Researcher: The target is the shikimate dehydrogenase substrate binding N-terminal domain-containing protein from a Dehalococcoidia bacterium.

Target sequence: MNSNIGVMGHPIGHTKSPVFQQAGLDALNIEETFEAWDVTPEALADKVATFRSDGFLAACVTLPHKQEVIPMVDELSDAAQQIGAVNWIFNKKANLSGITPMELVLYGFKRKSWV

Starting minibinder: DDDDDKRSLILNFLGVMSAAMELTDNAEDIREVREAFLALMSGDEEKVREILRELAGKNPGLASLIELLIEAHEEARKRSQ

Computed backbone of the complex, before any changes:
């Protein structure tokens, strides 16, 4: 079962990310559930393929997958390329982008027109 | 549309918390960043500045994150007027 947002890694059992993220989503009255997914290296490609689904929004990538997901996304930001690691996979209409946390922060503000 | 606004808000928040968690393991400081984000989104500028002053002395990295967030939010506001 795949939520629209979450964090994946292996092992994943000690991440604090769901606690902090979910508290904020609740405070914002957003009915999404932030999940943690324990994804083995062997299952990684199949899991990433599910991120192209309608409704899927973003996944945080933690160890050991930050480098291995690079060829699995469609675009890699300059910052992620320079670091050599993907922190977040962002889905826009089945197009997967590997990005950094700051790029994710700025996305919402960029929706305002600059023209 | 309303779904795009909600998605953008979610992505914005996920990014802020992700960045904060890379800068500290201190749960109280992470919660302060969350409070600054919520205050900024609700227009409570006094609260945002109060949190910024508190963090500047004890975690400059988190203070810089909040300053960047304030700048990005203000630029978006200006463009919408």
């Amino acid at each position: 079962m795949n939520s629209n947002i979450g964090v994946m890694g292996h092992p994943i059992g000690h991440t604090k990310s769901p606690v902090f993220q979910q508290a904020g989503l609740d405070a914002l009255n957003i009915e999404e559930t932030f999940e943690a997914w324990d994804v083995t290296p062997e299952a990684l490609a199949d899991k990433v393929a599910t991120f192209r689904s309608d409704g899927f929004l973003a996944a945080c990538v933690t160890l050991p997958h930050k480098q291995e997901v690079i060829p699995m996304v469609d675009e890699l930001s300059d910052a992620a390329q320079q670091i050599g690691a993907v922190n977040w996979i962002f889905n826009k209409k089945a197009n997967l982008s590997g990005i950094t946390p700051m790029e994710l922060v700025l996305y919402g503000f960029k929706r305002k027109s600059w023209v | 549309d309303d779904d795009d606004d909600k998605r953008s808000l979610i992505l914005n928040f996920l990014g802020v918390m992700s960045a904060a968690m890379e800068l500290t393991d201190n749960a109280e400081d992470i919660r302060e960043v969350r409070e600054a984000f919520l205050a900024l989104m609700s227009g409570d500028e006094e609260k945002v500045r109060e949190i910024l002053r508190e963090l500047a002395g004890k975690n400059p990295g988190l203070a810089s994150l909040i300053e960047l967030l304030i700048e990005a939010h203000e630029e978006a506001r200006k463009r919408s007027q």

Modeller: Every structure and binding outcome here is a prediction, with no experimental measurement behind it.

Researcher: True or false: mutating the binder with G15V, E22L and R34V costs it some binding.

Modeller: True, predicted binding falls, so the starting design remains the parent sequence. In helix 1, V15 settles against target F90 and P101, but L22 cannot make the hydrogen bond that E22 gives target N87. In helix 2, V34 largely loses the arginine's contact with target A23 and G24. The whole binder also shifts, so no single mutation can be blamed.

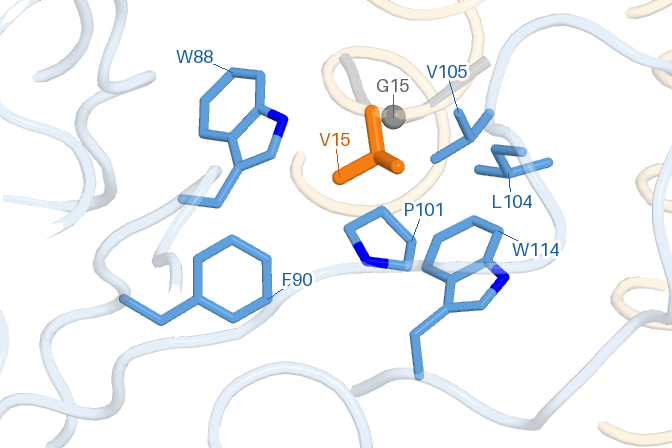
G15V near target F90 and P101, with the old side chain gray, the new one orange and target residues blue. Only one of the repeated predictions is pictured each time, with dashes for its possible hydrogen bonds; the description keeps to bonds found in a majority of the models.

Researcher: What is the consequence of K6R, L14A, L69V and R79E?

Modeller: Improvement, as predicted, and this design becomes the parent sequence. Where lysine only grazes target I30, R6 rests on it, hydrogen-bonds to the target's E31 backbone and forms a salt bridge with its E32. Arginine's broad charged tip plausibly suits that acidic loop. A14 gives up target I5 and F34 but keeps W88 and a backbone hydrogen bond to Q21. V69 still meets target F109, and position 79 makes no lasting contact either way.

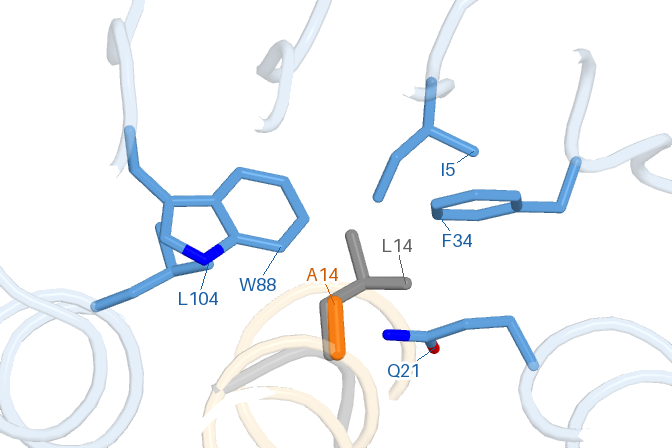
L14A beside target I5, Q21, F34 and W88.

Researcher: Do R7E, L38I and A72R tend to improve or spoil binding?

Modeller: They tend to spoil it in the prediction and are dropped. E7 and I38 keep their contacts with target L57 and L28 respectively, while R72 adds target L106 to F109. However, binder R6 and I10 lose some packing. Reversing the charge at 7 or putting a charge beside hydrophobic residues at 72 could be responsible.

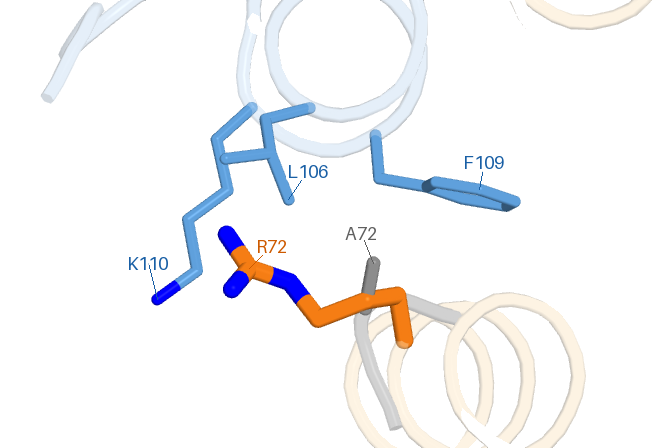
A72R beside target L106, F109 and K110.

Researcher: Does S8Q reduce how well the binder holds on?

Modeller: Yes, the modelled hold is reduced, so serine stays. Both residues lie against target G108, but only serine hydrogen-bonds to its backbone. Glutamine is probably too long to place its polar group so close to the helix.

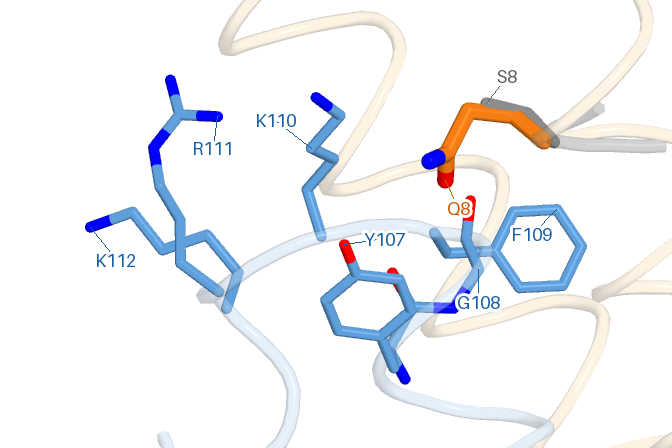
S8Q near target G108 and F109.

Researcher: Do R7W, L11V, N12F and A19L weaken or strengthen the grip?

Modeller: They greatly weaken the predicted grip, and none is kept. W7 adds target F90 and L19 reaches target P101, but the shorter V11 retains only target L104, losing F90 and G108. F12 touches target V105, G108 and W114 while forfeiting asparagine's hydrogen bond to the F109 backbone. Binder R6 and S8 lose their bonds to the target backbone too, suggesting that helix 1 sits less well.

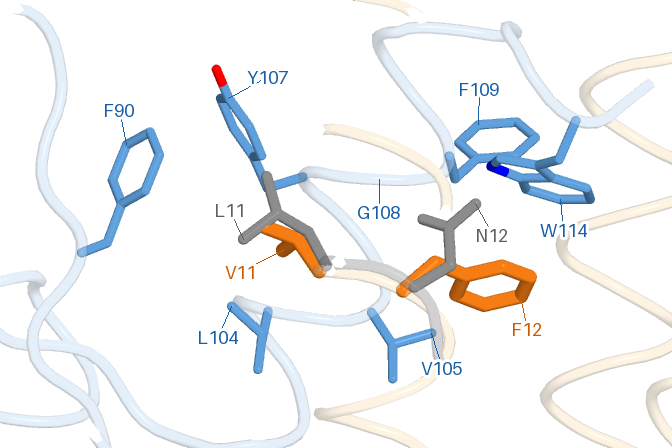
L11V and N12F among target F90, L104, G108 and F109.

Researcher: Is A19L alone deleterious?

Modeller: No, it is predicted to be neutral, and the parent sequence stands. Leucine covers target P101 and M102, where alanine only brushes P101, but binder I10 loses some packing. The previous design's large decline therefore probably involves its other mutations.

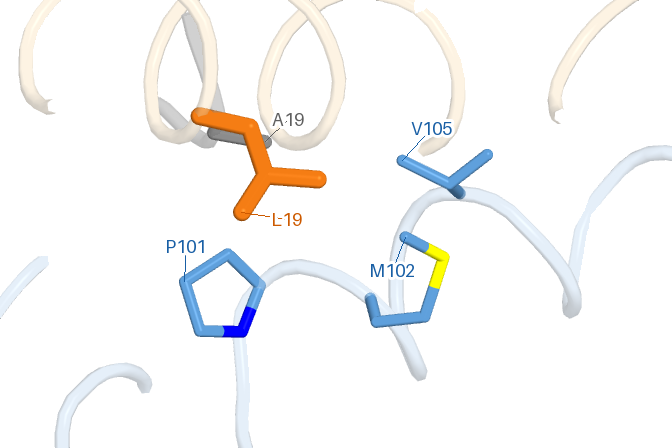
A19L near target P101, M102 and V105.

Researcher: True or false: A27D costs some binding.

Modeller: False; it gains predicted binding and joins the parent sequence. This helix 2 position keeps its contact with target F20, and aspartate adds a salt bridge to target K16. Binder M17 also meets F20. As this is a lone mutation, the gain belongs to it, most likely through the charge pairing.

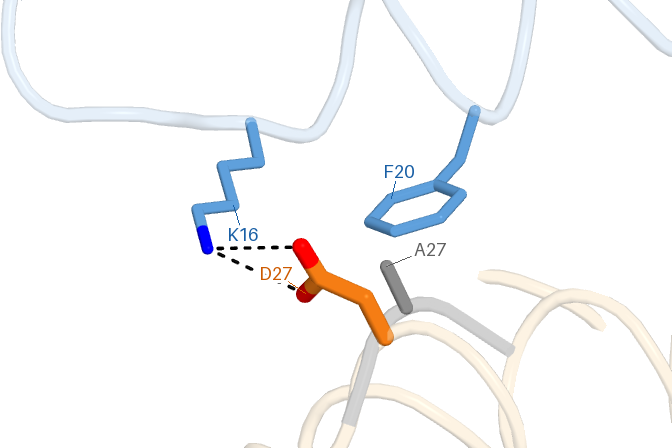
A27D beside target K16 and F20.

Researcher: How would you sum up D5S, N12W and D27A?

Modeller: A steep predicted decline, so they are discarded. S5 loses the salt bridge to target R111, and A27 loses the one to target K16. W12 hydrogen-bonds to the target's V105 backbone in place of F109, while binder S8 comes away from target G108. Both designs with an aromatic residue at 12 fare badly, hinting at limited room, though both carry other mutations.

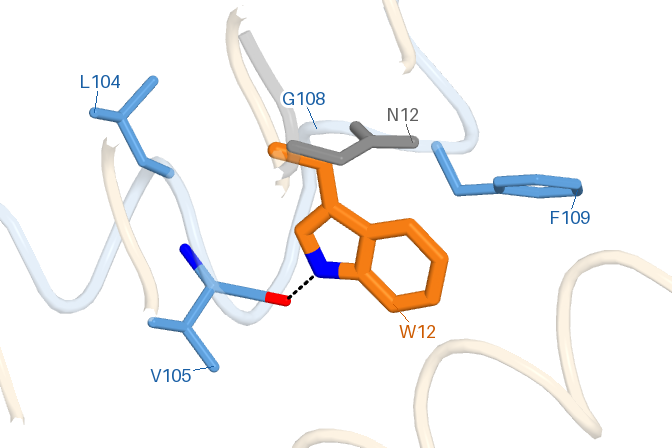
N12W near target V105, G108 and F109.

Researcher: Does V69Y improve or spoil binding?

Modeller: It seems to do neither in the model, so valine stays. From helix 4, tyrosine reaches target V105 as well as F109. Meanwhile, binder N12 trades its hydrogen bond to the F109 backbone for one to V105, so the gains and losses may cancel.

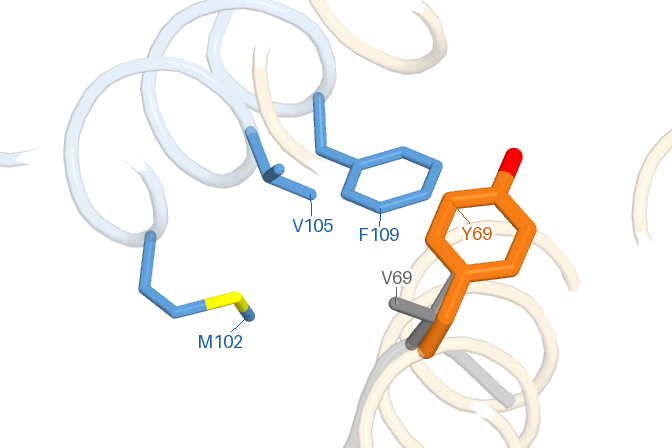
V69Y near target M102, V105 and F109.

Researcher: Do R7E, D27N and I30V loosen the hold?

Modeller: Yes, the computed hold is looser, and the parent sequence is unchanged. E7 gains a salt bridge to target R111, and V30 still touches target F20. N27 resembles aspartate in shape but lacks its charge and loses target K16. That fits the value of an acid at 27, although R7E also appears in an earlier weaker design and may contribute.

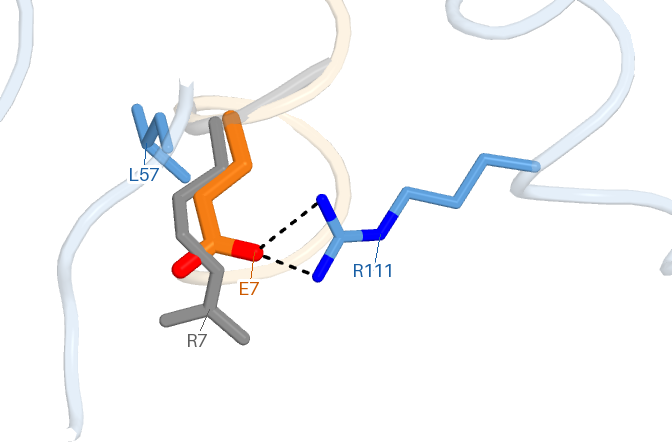
R7E with target L57 and R111.

Researcher: Does S80N weaken or strengthen the grip?

Modeller: Neither; the predicted grip is essentially unchanged, and the mutation is set aside. At this end of helix 4, neither side chain makes a persistent target contact in this sequence.

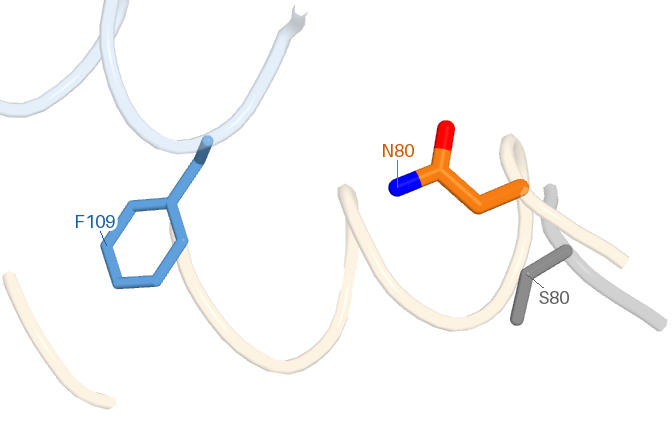
S80N with target F109.

Researcher: Are R6K, L11I and F13A deleterious?

Modeller: No, together they are neutral in the prediction, and they are not carried forward. K6 keeps target I30, while I11 keeps target F90 and L104 and adds G108. A13 gives up most of phenylalanine's contact with target Q21, G24 and L28. The ring appears dispensable, unless new contacts elsewhere compensate.

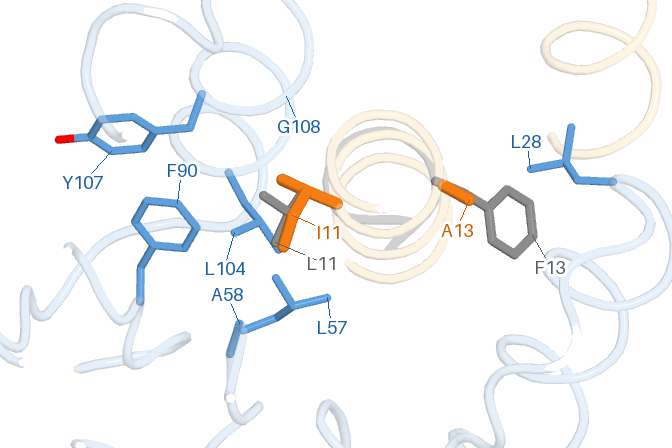
L11I and F13A with target L28, F90, L104 and G108.

Researcher: True or false: D5E, N12A and S80N cost some binding.

Modeller: False; predicted binding rises, and all three enter the parent sequence. E5 loses the salt bridge to target R111. A12 still lies against target G108 and F109 without asparagine's hydrogen bond, and N80 now bonds to that F109 backbone. Binder F37 and A76 gain target F109 and K110 respectively. Since S80N alone is neutral, a smaller residue at 12 may let this region settle differently, but no design isolates that effect.

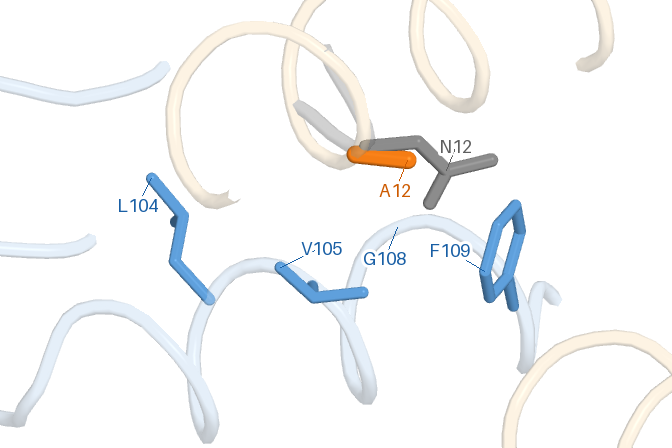
N12A beside target V105, G108 and F109.

Researcher: In brief, what comes of F13Q, V16T, K47R and H73Y?

Modeller: No real predicted change, so the parent sequence stays. Q13 keeps target G24 and exchanges Q21 for L28, while the more polar T16 mostly loses target V105. Y73 meets target F109 as histidine does, and position 47 in helix 3 has no stable target contact. Again, position 13 manages without a ring.

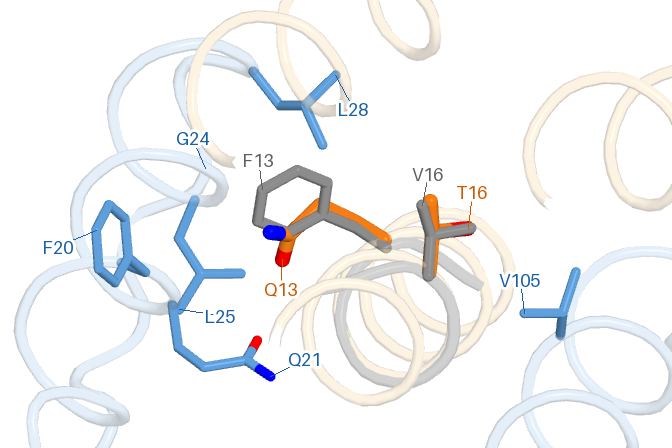
F13Q and V16T with target Q21, G24, L28 and V105.

Researcher: Do L11F, F37W and L68F improve or spoil binding?

Modeller: They spoil it badly in the model and are left behind. F11 gains target L57 but loses G108, W37 moves from target F109 to L28, and F68 spreads over target M102, V105 and L106. Binder R6 and I10 lose packing. Three enlarged side chains may keep the helices from seating properly, despite the added contacts.

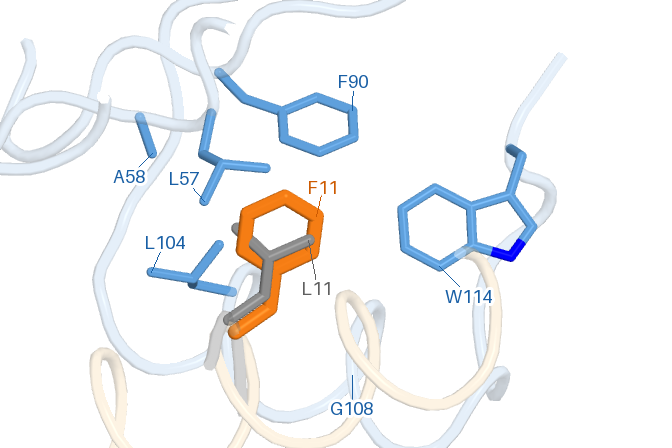
L11F among target L57, F90, L104 and W114.

Researcher: Do F13L, M21Q and A76G reduce the hold?

Modeller: No, the predicted hold becomes firmer, making this the new parent sequence. L13 keeps target G24 and swaps Q21 for L25, a natural hydrophobic partner. Binder Q21 preserves methionine's packing on target S17 and F20, and its amide adds a hydrogen bond to S17. G76 largely withdraws from target F109 and K110. The first two look helpful, but the credit cannot be divided.

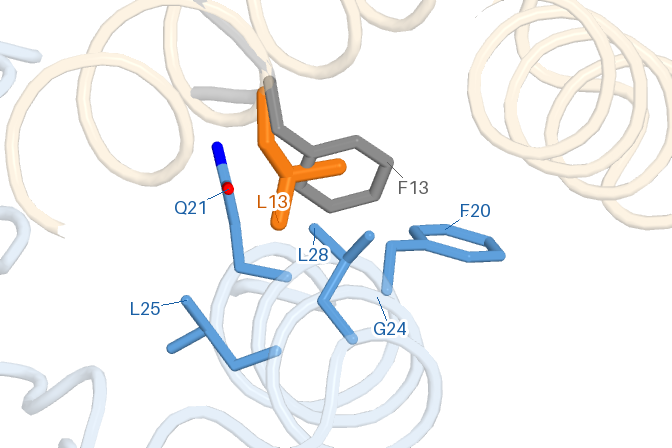
F13L near target Q21, G24, L25 and L28.

Researcher: Do I10Y, L13Y, S18W and Q21L weaken or strengthen the grip?

Modeller: They weaken it sharply in the prediction, and none is adopted. Y10 hydrogen-bonds to target Q21 but loses E32 and L57, and Y13 bonds to the target's F20 backbone. W18 reaches target C60 and T62 at the expense of serine's hydrogen bond to W88. L21 loses the bond to target S17, and binder R6 loses its bonds to target E31 and E32. Added bulk along helix 1 seems to disrupt well-placed polar contacts.

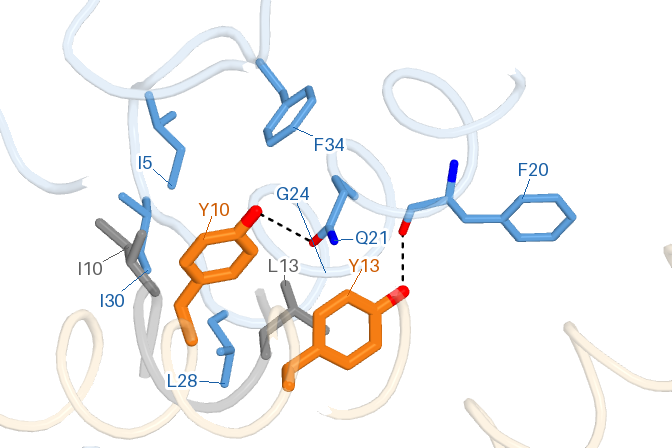
I10Y and L13Y among target I5, F20, Q21, G24 and I30.

Researcher: Is L38V deleterious?

Modeller: No, it is computed to be neutral, and leucine stays. The shorter valine keeps target L28 and loses A27, while neighbouring binder F37 picks up L28, perhaps compensating.

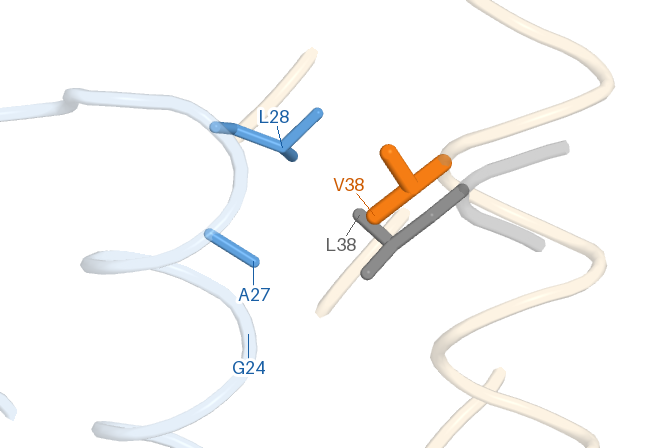
L38V beside target A27 and L28.

Researcher: Which design is best overall?

Modeller: The one that adds F13L, M21Q and A76G to the earlier retained mutations. It is predicted to bind far better than the starting design, with a confidently modelled interface.

Its sequence is: DDDDERRSLILALAGVMSAAQELTDNDEDIREVREAFLALMSGDEEKVREILRELAGKNPGLASLIELVIEAHEEGRKENQ

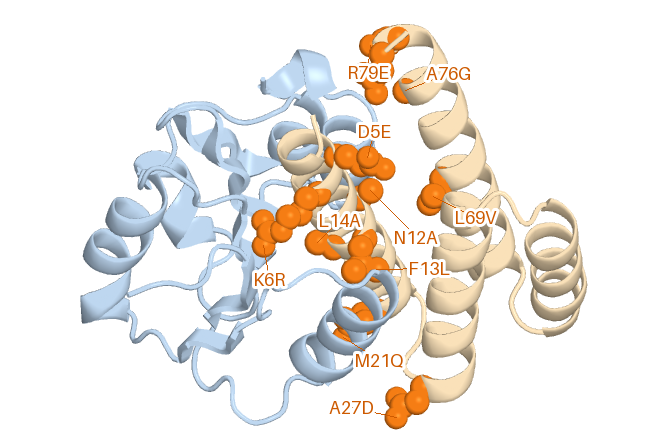
The final complex, with the target pale blue, the binder pale orange and side chains that differ from the start shown as orange spheres.

Researcher: What does this target want from a binder?

Modeller: The predictions favor a helix 1 with medium hydrophobic side chains: I10 against target I5, L25, I30 and L57, L11 against F90 and L104, and L13 against G24 and L25, though 13 is tolerant. Small residues appear to suit binder positions 12 and 14. Helices 2 and 4 surround target F109 with F37, M41, V69, A72 and H73.

Around that packing, the predictions favor well-placed polar groups. The clearest evidence supports serine at binder position 8, bonding to the target's G108 backbone, and aspartate at 27, pairing with target K16. With less direct support, binder R6 pairs with target E32, S18 with W88, Q21 with S17, E22 with N87 and N80 with the F109 backbone.

The changes to avoid, judged mostly from combined mutations, are aromatic residues at binder position 12, several bulky substitutions at once, glutamate at 7 and loss of the charge at 27. Extra contact alone does little for predicted binding, and designs that gain it while losing these polar anchors tend to fare worse.